# A nanobody against an acidic face of a DUF1493 protein

The site on this DUF1493 family protein from Capnocytophaga poses a problem of mixed chemistry. Aspartates and glutamates lie among hydrophobic side chains across a helical surface and its adjoining loop, so a binder has to cover nonpolar surface while accommodating carboxylates that are costly to take out of water.

The target sequence: MREELQQLIEKFVGKEAFSSQTALNKELHIEGDDAEDLLVAFSEAFEVDISDFPFDDYFYSESKVPYLWFIKFLGLGKEKKPFYIYQLETAIKIKRLL

The starting nanobody: QVQLVETGGGLVQPGGSLRLSCTASGFIIRLANMNWVRQAPGKGLEWLSLIRQGGGETSYADSVKGRFTISRDNAKNTLYLQMNSLQPDDTAVYFCARSSGGSDAESVDALDHWGQGTQVTVSS

The two are predicted to dock like this:
Amino acid sequence: MREELQQLIEKFVGKEAFSSQTALNKELHIEGDDAEDLLVAFSEAFEVDISDFPFDDYFYSESKVPYLWFIKFLGLGKEKKPFYIYQLETAIKIKRLL
Amino acid sequence: QVQLVETGGGLVQPGGSLRLSCTASGFIIRLANMNWVRQAPGKGLEWLSLIRQGGGETSYADSVKGRFTISRDNAKNTLYLQMNSLQPDDTAVYFCARSSGGSDAESVDALDHWGQGTQVTVSS
């Protein structure tokens, strides 16, 4: 893992240990606005295009919090994919987060 | 599917104000550079304004600087253009558009997804 990427992630998770195989959402519990903040900071630091990233596949958006009880009541809650730090490492190489 | 839908166009008198809205779906507008563009009758596309991903730094074409304000509401995934001091030569179809490849170029050539447009007519 690049030192610059590790330092960026540490700003969001603090002292918690992590590796390239750690899931940001499932293991470090980064969601909503924090996930957006991390991805923007990542995009700017490494010059990676994040505009096509399928955010809703991995993270809950903060705008949906008022409706979570209703979505769960209807049985419509969508299980989120784990988002691994190595996906950021790959995005640095290809200049795009997919 | 990426979609952009403009609303808020209409007829306004000279000197009036109008606010355009652009609702995005299929992506998070905070993660993209977003633009407004217009096309006046019989003219080409004119880039007007850009709001950057993240912190939302803005830029404007000289023709609208001081009169138009780009903004967004990240919670509603919606981009806005506040237009003040409108004049007849502001009459155009107005489009919102997403920058291609994360580009911050201030150009119509750097845009990959466009809305359908909304008509603004400034007339007495």
């Amino acid at each position: 893992m690049r030192e610059e990427l590790q330092q960026l992630i540490e700003k969001f998770v603090g002292k918690e240990a992590f590796s390239s195989q750690t899931a940001l959402n499932k293991e470090l519990h980064i969601e909503g606005d924090d996930a957006e903040d991390l991805l923007v900071a990542f995009s700017e630091a490494f010059e990676v295009d994040i505009s096509d990233f399928p955010f809703d596949d991995y993270f809950y958006s903060e705008s949906k919090v008022p409706y979570l009880w209703f979505i769960k009541f209807l049985g419509l809650g969508k299980e989120k994919k784990p988002f691994y730090i190595y996906q950021l490492e790959t995005a640095i190489k290809i200049k795009r987060l997919l | 599917q990426v979609q952009l839908v403009e609303t808020g166009g209409g007829l306004v008198q000279p000197g009036g104000s109008l606010r355009l809205s652009c609702t995005a779906s299929g992506f998070i507008i905070r993660l993209a550079n977003m633009n407004w563009v217009r096309q006046a009758p019989g003219k080409g596309l004119e880039w007007l304004s850009l709001i950057r991903q993240g912190g939302g730094e803005t830029s404007y074409a000289d023709s609208v600087k001081g009169r138009f304000t780009i903004s967004r509401d990240n919670a509603k995934n919606t981009l806005y253009l506040q237009m003040n001091s409108l004049q007849p030569d502001d009459t155009a179809v107005y489009f919102c558009a997403r920058s291609s490849g994360g580009s911050d170029a201030e150009s119509v050539d750097a845009l990959d997804h466009w809305g359908q447009g909304t008509q603004v007519t400034v007339s007495s």

All structures and binding outcomes here are computed predictions, and none has been measured. Numbering is sequential along each chain and follows no antibody scheme.

In the starting model, the binder's CDR1 rests I28 on target F55 and L31 on target I50, while its R30 forms salt bridges with target E36 and D37. Q53 in CDR2 hydrogen-bonds to target S43, and R98 in CDR3 engages target S51 and D52. Each step mutates the parent, meaning the best design so far.

## CDR1 and CDR3 across the helix and loop

The affinity prediction for R30Y/L31W/G102H is a large decline from the parent. The model cannot place this variant reliably, so there are no new contacts to read. Losing the arginine's salt bridges or crowding target I50 with tryptophan could matter, but the mutations cannot be separated here.

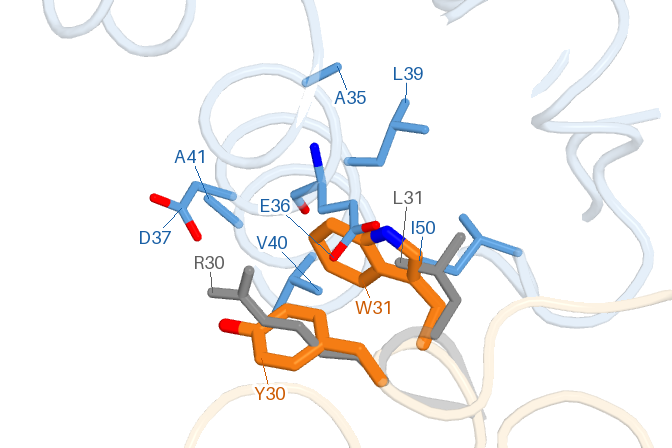
L31W and R30Y, laid onto the parent's pose near target E36, D37 and I50, with old side chains gray, new ones orange and target residues blue. Here and below, any dashes link polar atoms that lie close in one sampled model; the description keeps to bonds found in a majority of the models.

My guess from the model is that L31F leaves binding about unchanged. The leucine lies against target I50, and the ring reaches target E36, L39, V40 and F55 as well. Binder R30 also picks up target V40, while binder R98 loses its packing against target S51. The wider footprint brings no clear benefit, and the parent stays.

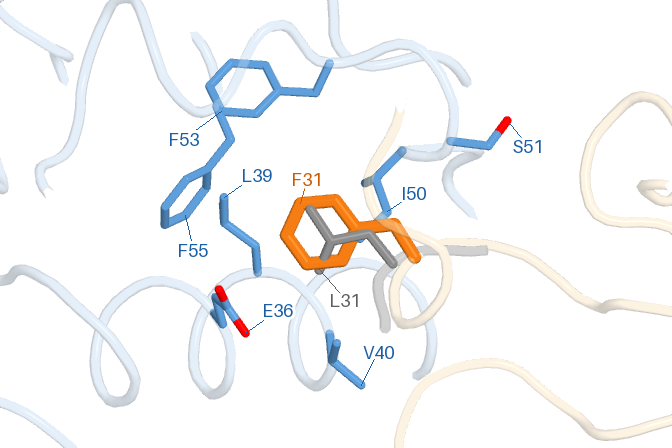
L31F among target E36, L39, V40, I50 and F55.

With G102I in place, the binder is predicted to hold the target better. This CDR3 glycine only grazes target D49, whereas isoleucine lies along target E47, V48 and D49. Even acidic residues offer backbone and methylene surface, which a branched aliphatic group probably covers well. This variant becomes the parent.

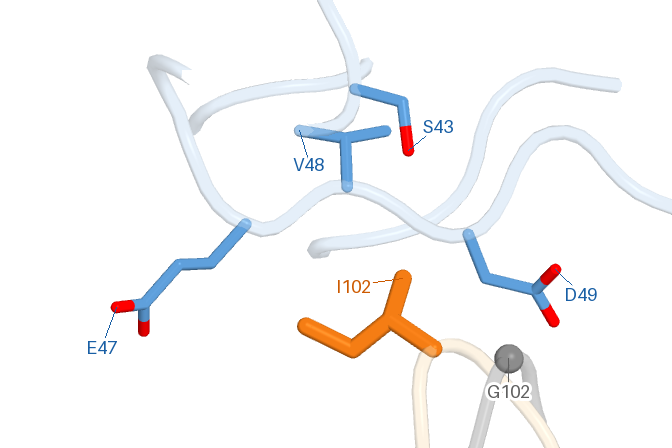
G102I beside target E47, V48 and D49.

## CDR1 and CDR2 along the acidic helix

Binding-wise, the R30Y variant is predicted to be about unchanged. The salt bridges to target E36 and D37 go, but tyrosine leans on target E36 and V40 and hydrogen-bonds to D37. That combination apparently makes up for the missing charge. The parent keeps its arginine.

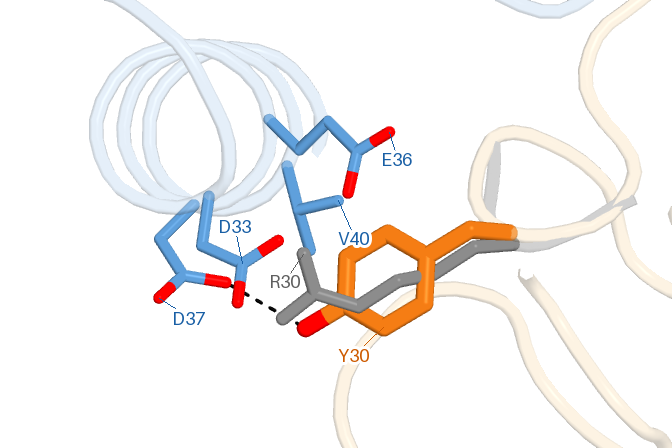
R30Y facing target E36, D37 and V40.

For R30I/Q53H/I102G, predicted affinity falls far below the parent's, and no dependable complex emerges. The mutations remove the arginine's charge, replace the glutamine that bonds to target S43, and undo the favorable isoleucine in CDR3. That reversal likely contributes, though its share is unknown.

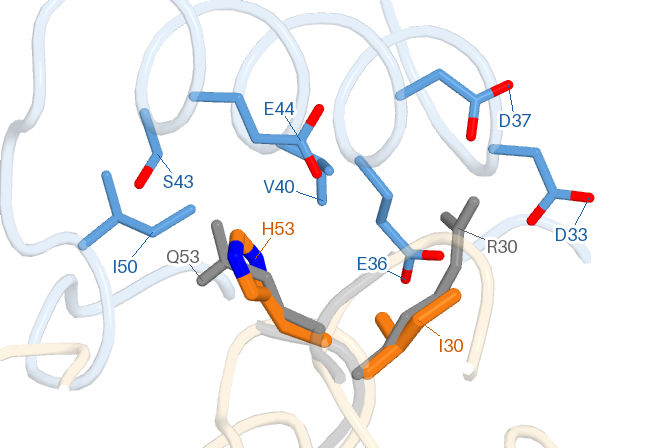
Q53H and R30I near target E36, D37, S43 and E44.

I read the prediction for R30Y/Q53L/G55D as much weaker binding. Tyrosine makes the same contacts that were tolerated on their own, which points toward CDR2. There, L53 trades the hydrogen bond with target S43 for contact with target I50, and D55 puts a carboxylate near target E44, where glycine had no lasting contact. The lost bond, charge repulsion or both could be responsible.

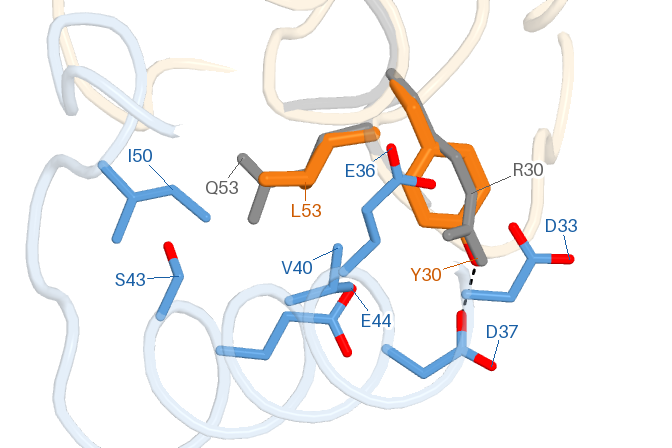
R30Y and Q53L with target E36, D37, V40, S43 and I50.

With L31F/R52K/D104T in place, the modelled binder plausibly binds better, and all three mutations are carried forward. Binder F31 again spreads from target I50 onto E36, L39, V40 and F55. In CDR2, K52 gives up the arginine's glancing contact with target E44, and CDR3 position 104 has no stable partner before or after. Removing an aspartate near an acidic target might help, but since L31F alone was neutral, the contacts do not settle the source of the gain.

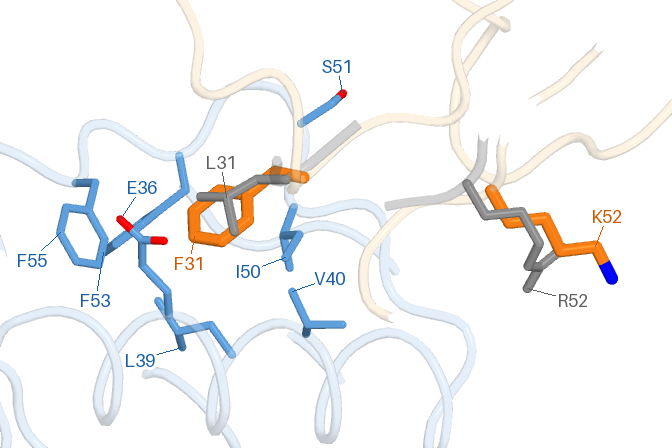
L31F and R52K, with target E36, L39, V40, I50 and F55 drawn.

## CDR1 and the target's carboxylates

In predicted binding, the F27H/R30H/A32L variant is impaired. Binder F27 and A32 only brushed target S51; now H27 hydrogen-bonds to target D52 and L32 sits against target S51. Binder H30 bonds to target E36 and still touches V40, but loses D37 and the salt bridges. That loss may outweigh the additions, although no mutation is isolated.

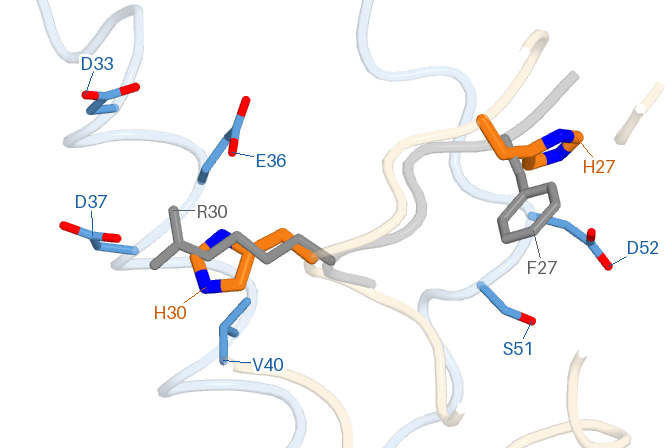
R30H and F27H near target E36, D37, S51 and D52.

The affinity prediction for R30L is a decline from the parent. Leucine preserves the packing against target E36 and V40 but has nothing polar to offer their neighbor D37. Nonpolar contact alone seems insufficient at this position.

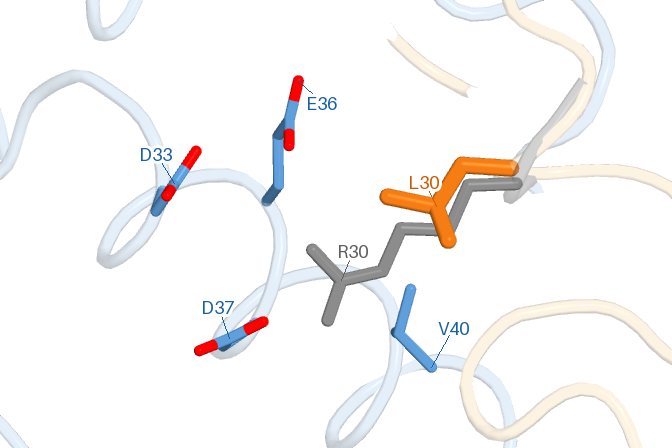
R30L beside target E36, D37 and V40.

Going by the model, R30K weakens binding. Lysine keeps the salt bridge to target D37 and the contact with V40, but lets go of E36. Positive charge is therefore probably only part of the story. Arginine and the tyrosine tolerated earlier both lie against target E36 while making a polar bond to D37, and leucine and lysine each do half of that job.

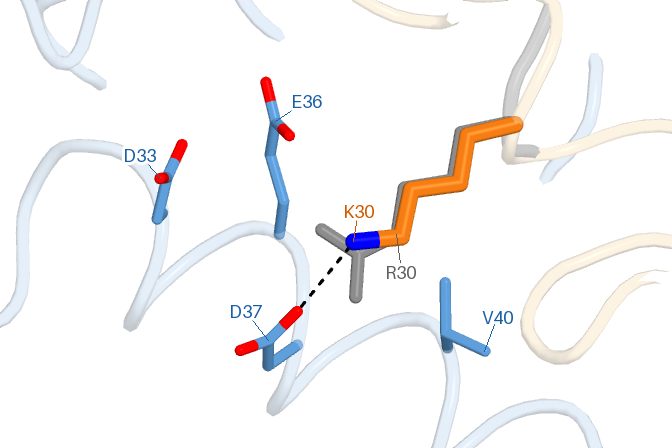
R30K beside target E36, D37 and V40.

## The target loop and the hydrophobic patch

With I102Y in place, the binder is expected to bind far worse. In this parent the isoleucine spans target E47 and D49, while tyrosine retains only E47. A long, flat ring probably fits this stretch of loop less well than a compact, branched side chain.

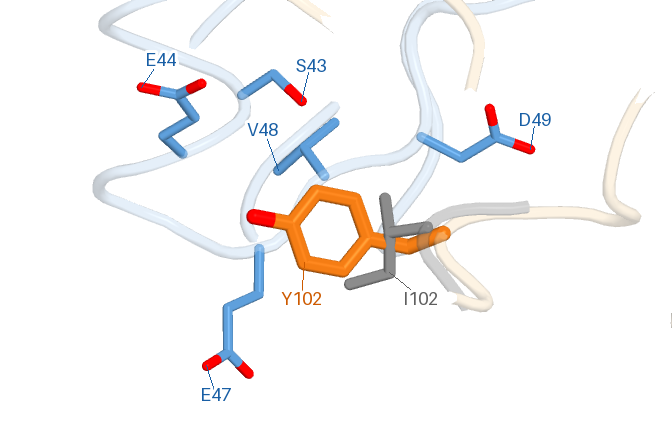
I102Y next to target E47, V48 and D49.

Binding-wise, the F31V/G54Y/G101H variant is severely impaired in the prediction, with no trustworthy docking. Valine is likely too short to cover the patch around target L39, V40 and I50. Bulky rings also replace binder glycines that skim the target, G54 at V40 and E44, and G101 at D49. Any of these could upset the fit.

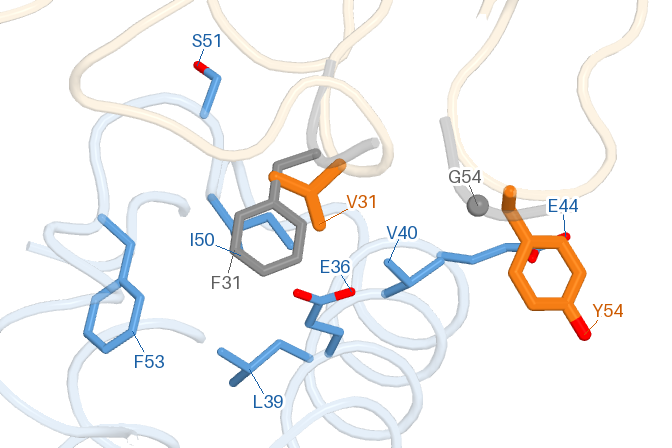
F31V and G54Y near target L39, V40, E44 and I50.

For I28D, computed affinity drops steeply from the parent's. Isoleucine rests on target F55, whereas aspartate hardly reaches F55 or S51. The binder also shifts, so that its R30 loses the salt bridge to target D37 and its F31 leaves target L39. A carboxylate is presumably a poor match for an aromatic surface with acidic neighbors.

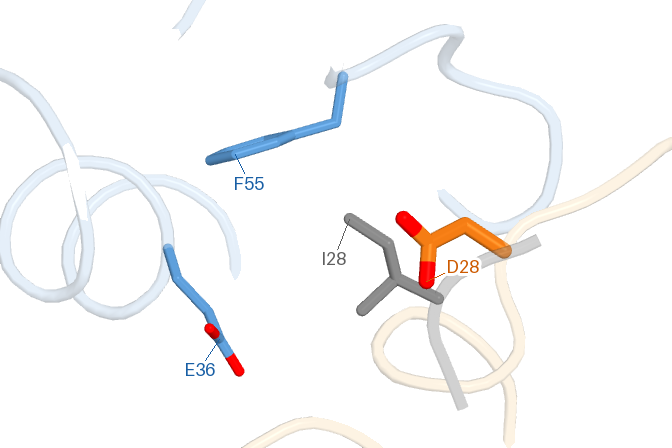
I28D beside target E36 and F55.

My reading of the model is that G101S greatly weakens binding. The CDR3 glycine makes only faint contact with target D49, yet with serine there is no reliable placement of the binder. The contacts do not explain so large an effect. Perhaps the loop needs a backbone conformation that favors glycine, or there is no room for a side chain.

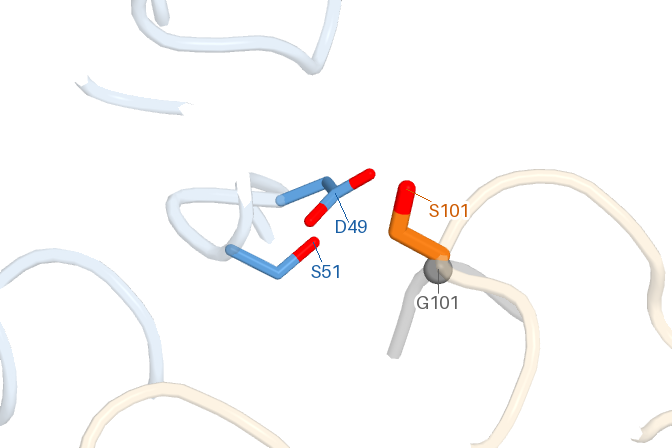
G101S, laid onto the parent's pose, near target D49 and S51.

With F31L in place, predicted binding is about the same, and the parent keeps phenylalanine. Leucine holds target E36 and I50 while giving up L39, V40 and F55, so the ring's extra reach again seems dispensable. This suggests that the gain from L31F/R52K/D104T owes something to one or both of the other mutations.

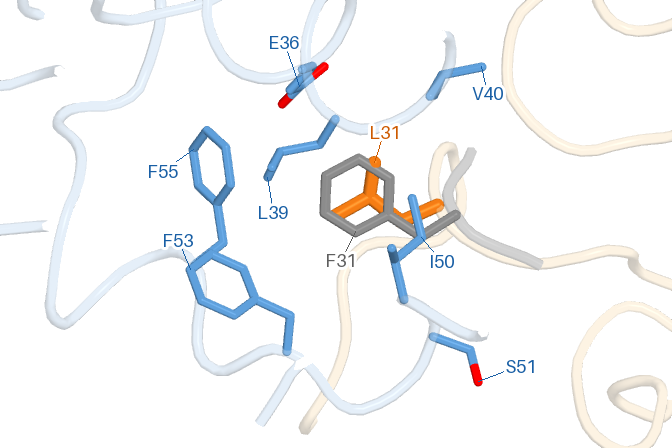
F31L among target E36, L39, V40, I50 and F55.

As for R98S, modelled binding is impaired. The CDR3 arginine forms a salt bridge with target D52, and the short, neutral serine finds no lasting partner. That ion pair probably helps secure the binder to the target loop.

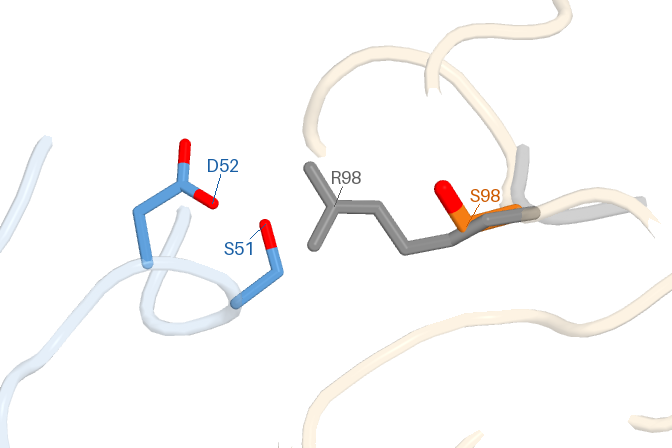
R98S opposite target S51 and D52.

The affinity prediction for F31Q is a large decline from the parent. Where phenylalanine covered the patch around target L39, V40, I50 and F55, glutamine yields no convincing complex. Since leucine is tolerated, the likely trouble is a polar amide in a place that calls for hydrocarbon.

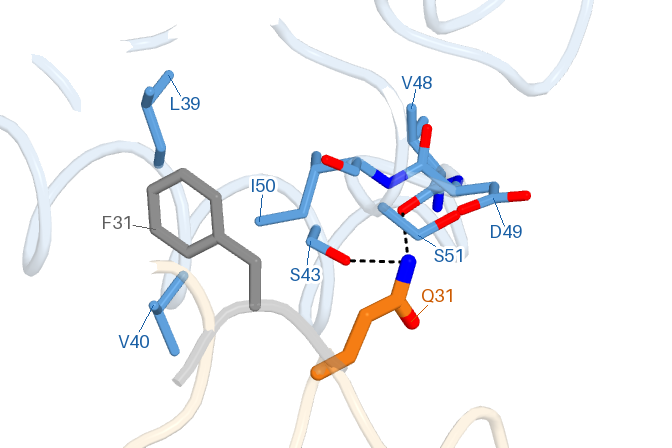
F31Q near target L39, V40, S43 and I50.

## The N-terminal side of CDR1

My guess from the prediction is that I28M strengthens binding. Methionine keeps the contact with target F55 and also reaches target E36. Its longer, flexible chain plausibly spans the two without bringing in the negative charge that aspartate did. This variant becomes the parent.

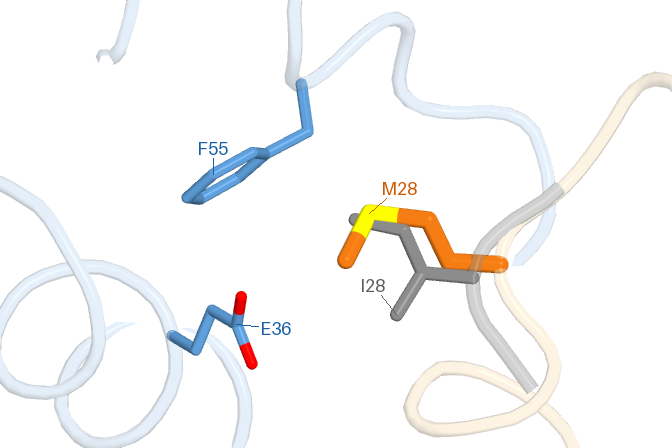
I28M beside target E36 and F55.

With F27R in place, the binder is predicted to bind far worse. Phenylalanine only skirts target S51, and arginine finds no stable partner despite the many acids on this face. The binder moves, and its M28 loses target E36. I suspect that binder F27 supports the shape of CDR1, an indirect role that its slight target contact would not reveal.

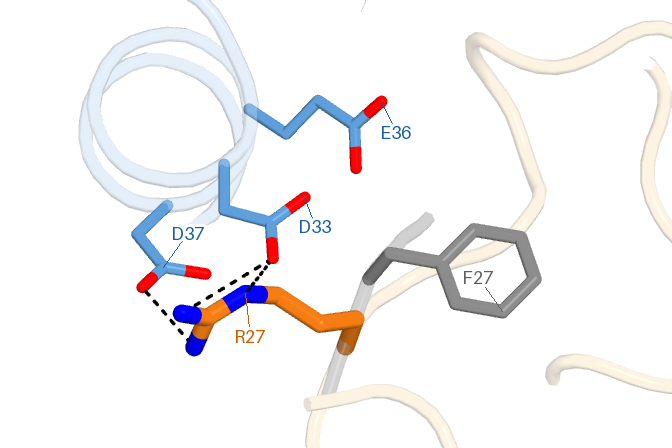
F27R, with the parent laid onto the new pose, and target D33, E36 and D37.

## The interface as a whole

The best design carries I28M/L31F/R52K/G102I/D104T relative to the start. It is predicted to bind far better than the starting nanobody, and its interface is modelled with confidence.

Its sequence: QVQLVETGGGLVQPGGSLRLSCTASGFMIRFANMNWVRQAPGKGLEWLSLIKQGGGETSYADSVKGRFTISRDNAKNTLYLQMNSLQPDDTAVYFCARSSGISTAESVDALDHWGQGTQVTVSS

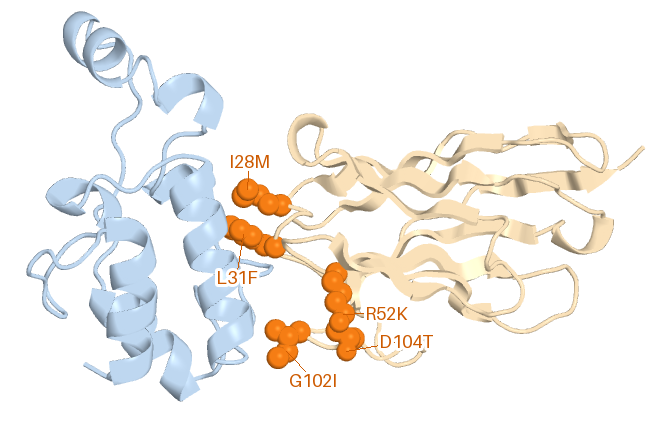
The whole final complex, with the target pale blue, the binder pale orange and side chains that differ from the start as orange spheres.

The predictions favor a binder that combines fitted hydrophobic side chains with well-placed polar ones. On the nonpolar side, that means methionine at binder position 28 against target F55 and E36, phenylalanine or leucine at 31 over target I50, and isoleucine at 102 along target E47 and D49.

On the polar side, they favor a residue at binder position 30 that engages both target E36 and D37. Arginine does so, and tyrosine matched it in an earlier parent. They also favor binder R98 opposite target D52. Binder Q53 keeps its hydrogen bond to target S43, though it was never changed alone, and binder K52 and T104 belong to a favorable combination without an evident contact role.

The predictions argue against aspartate at binder position 28, leucine or lysine at 30, glutamine at 31, serine at 98 and tyrosine at 102, and more tentatively against a new acid near target E44. They also favor leaving binder F27 and G101 in place, since the single mutation tried at each costs a great deal of predicted binding even though both scarcely meet the target.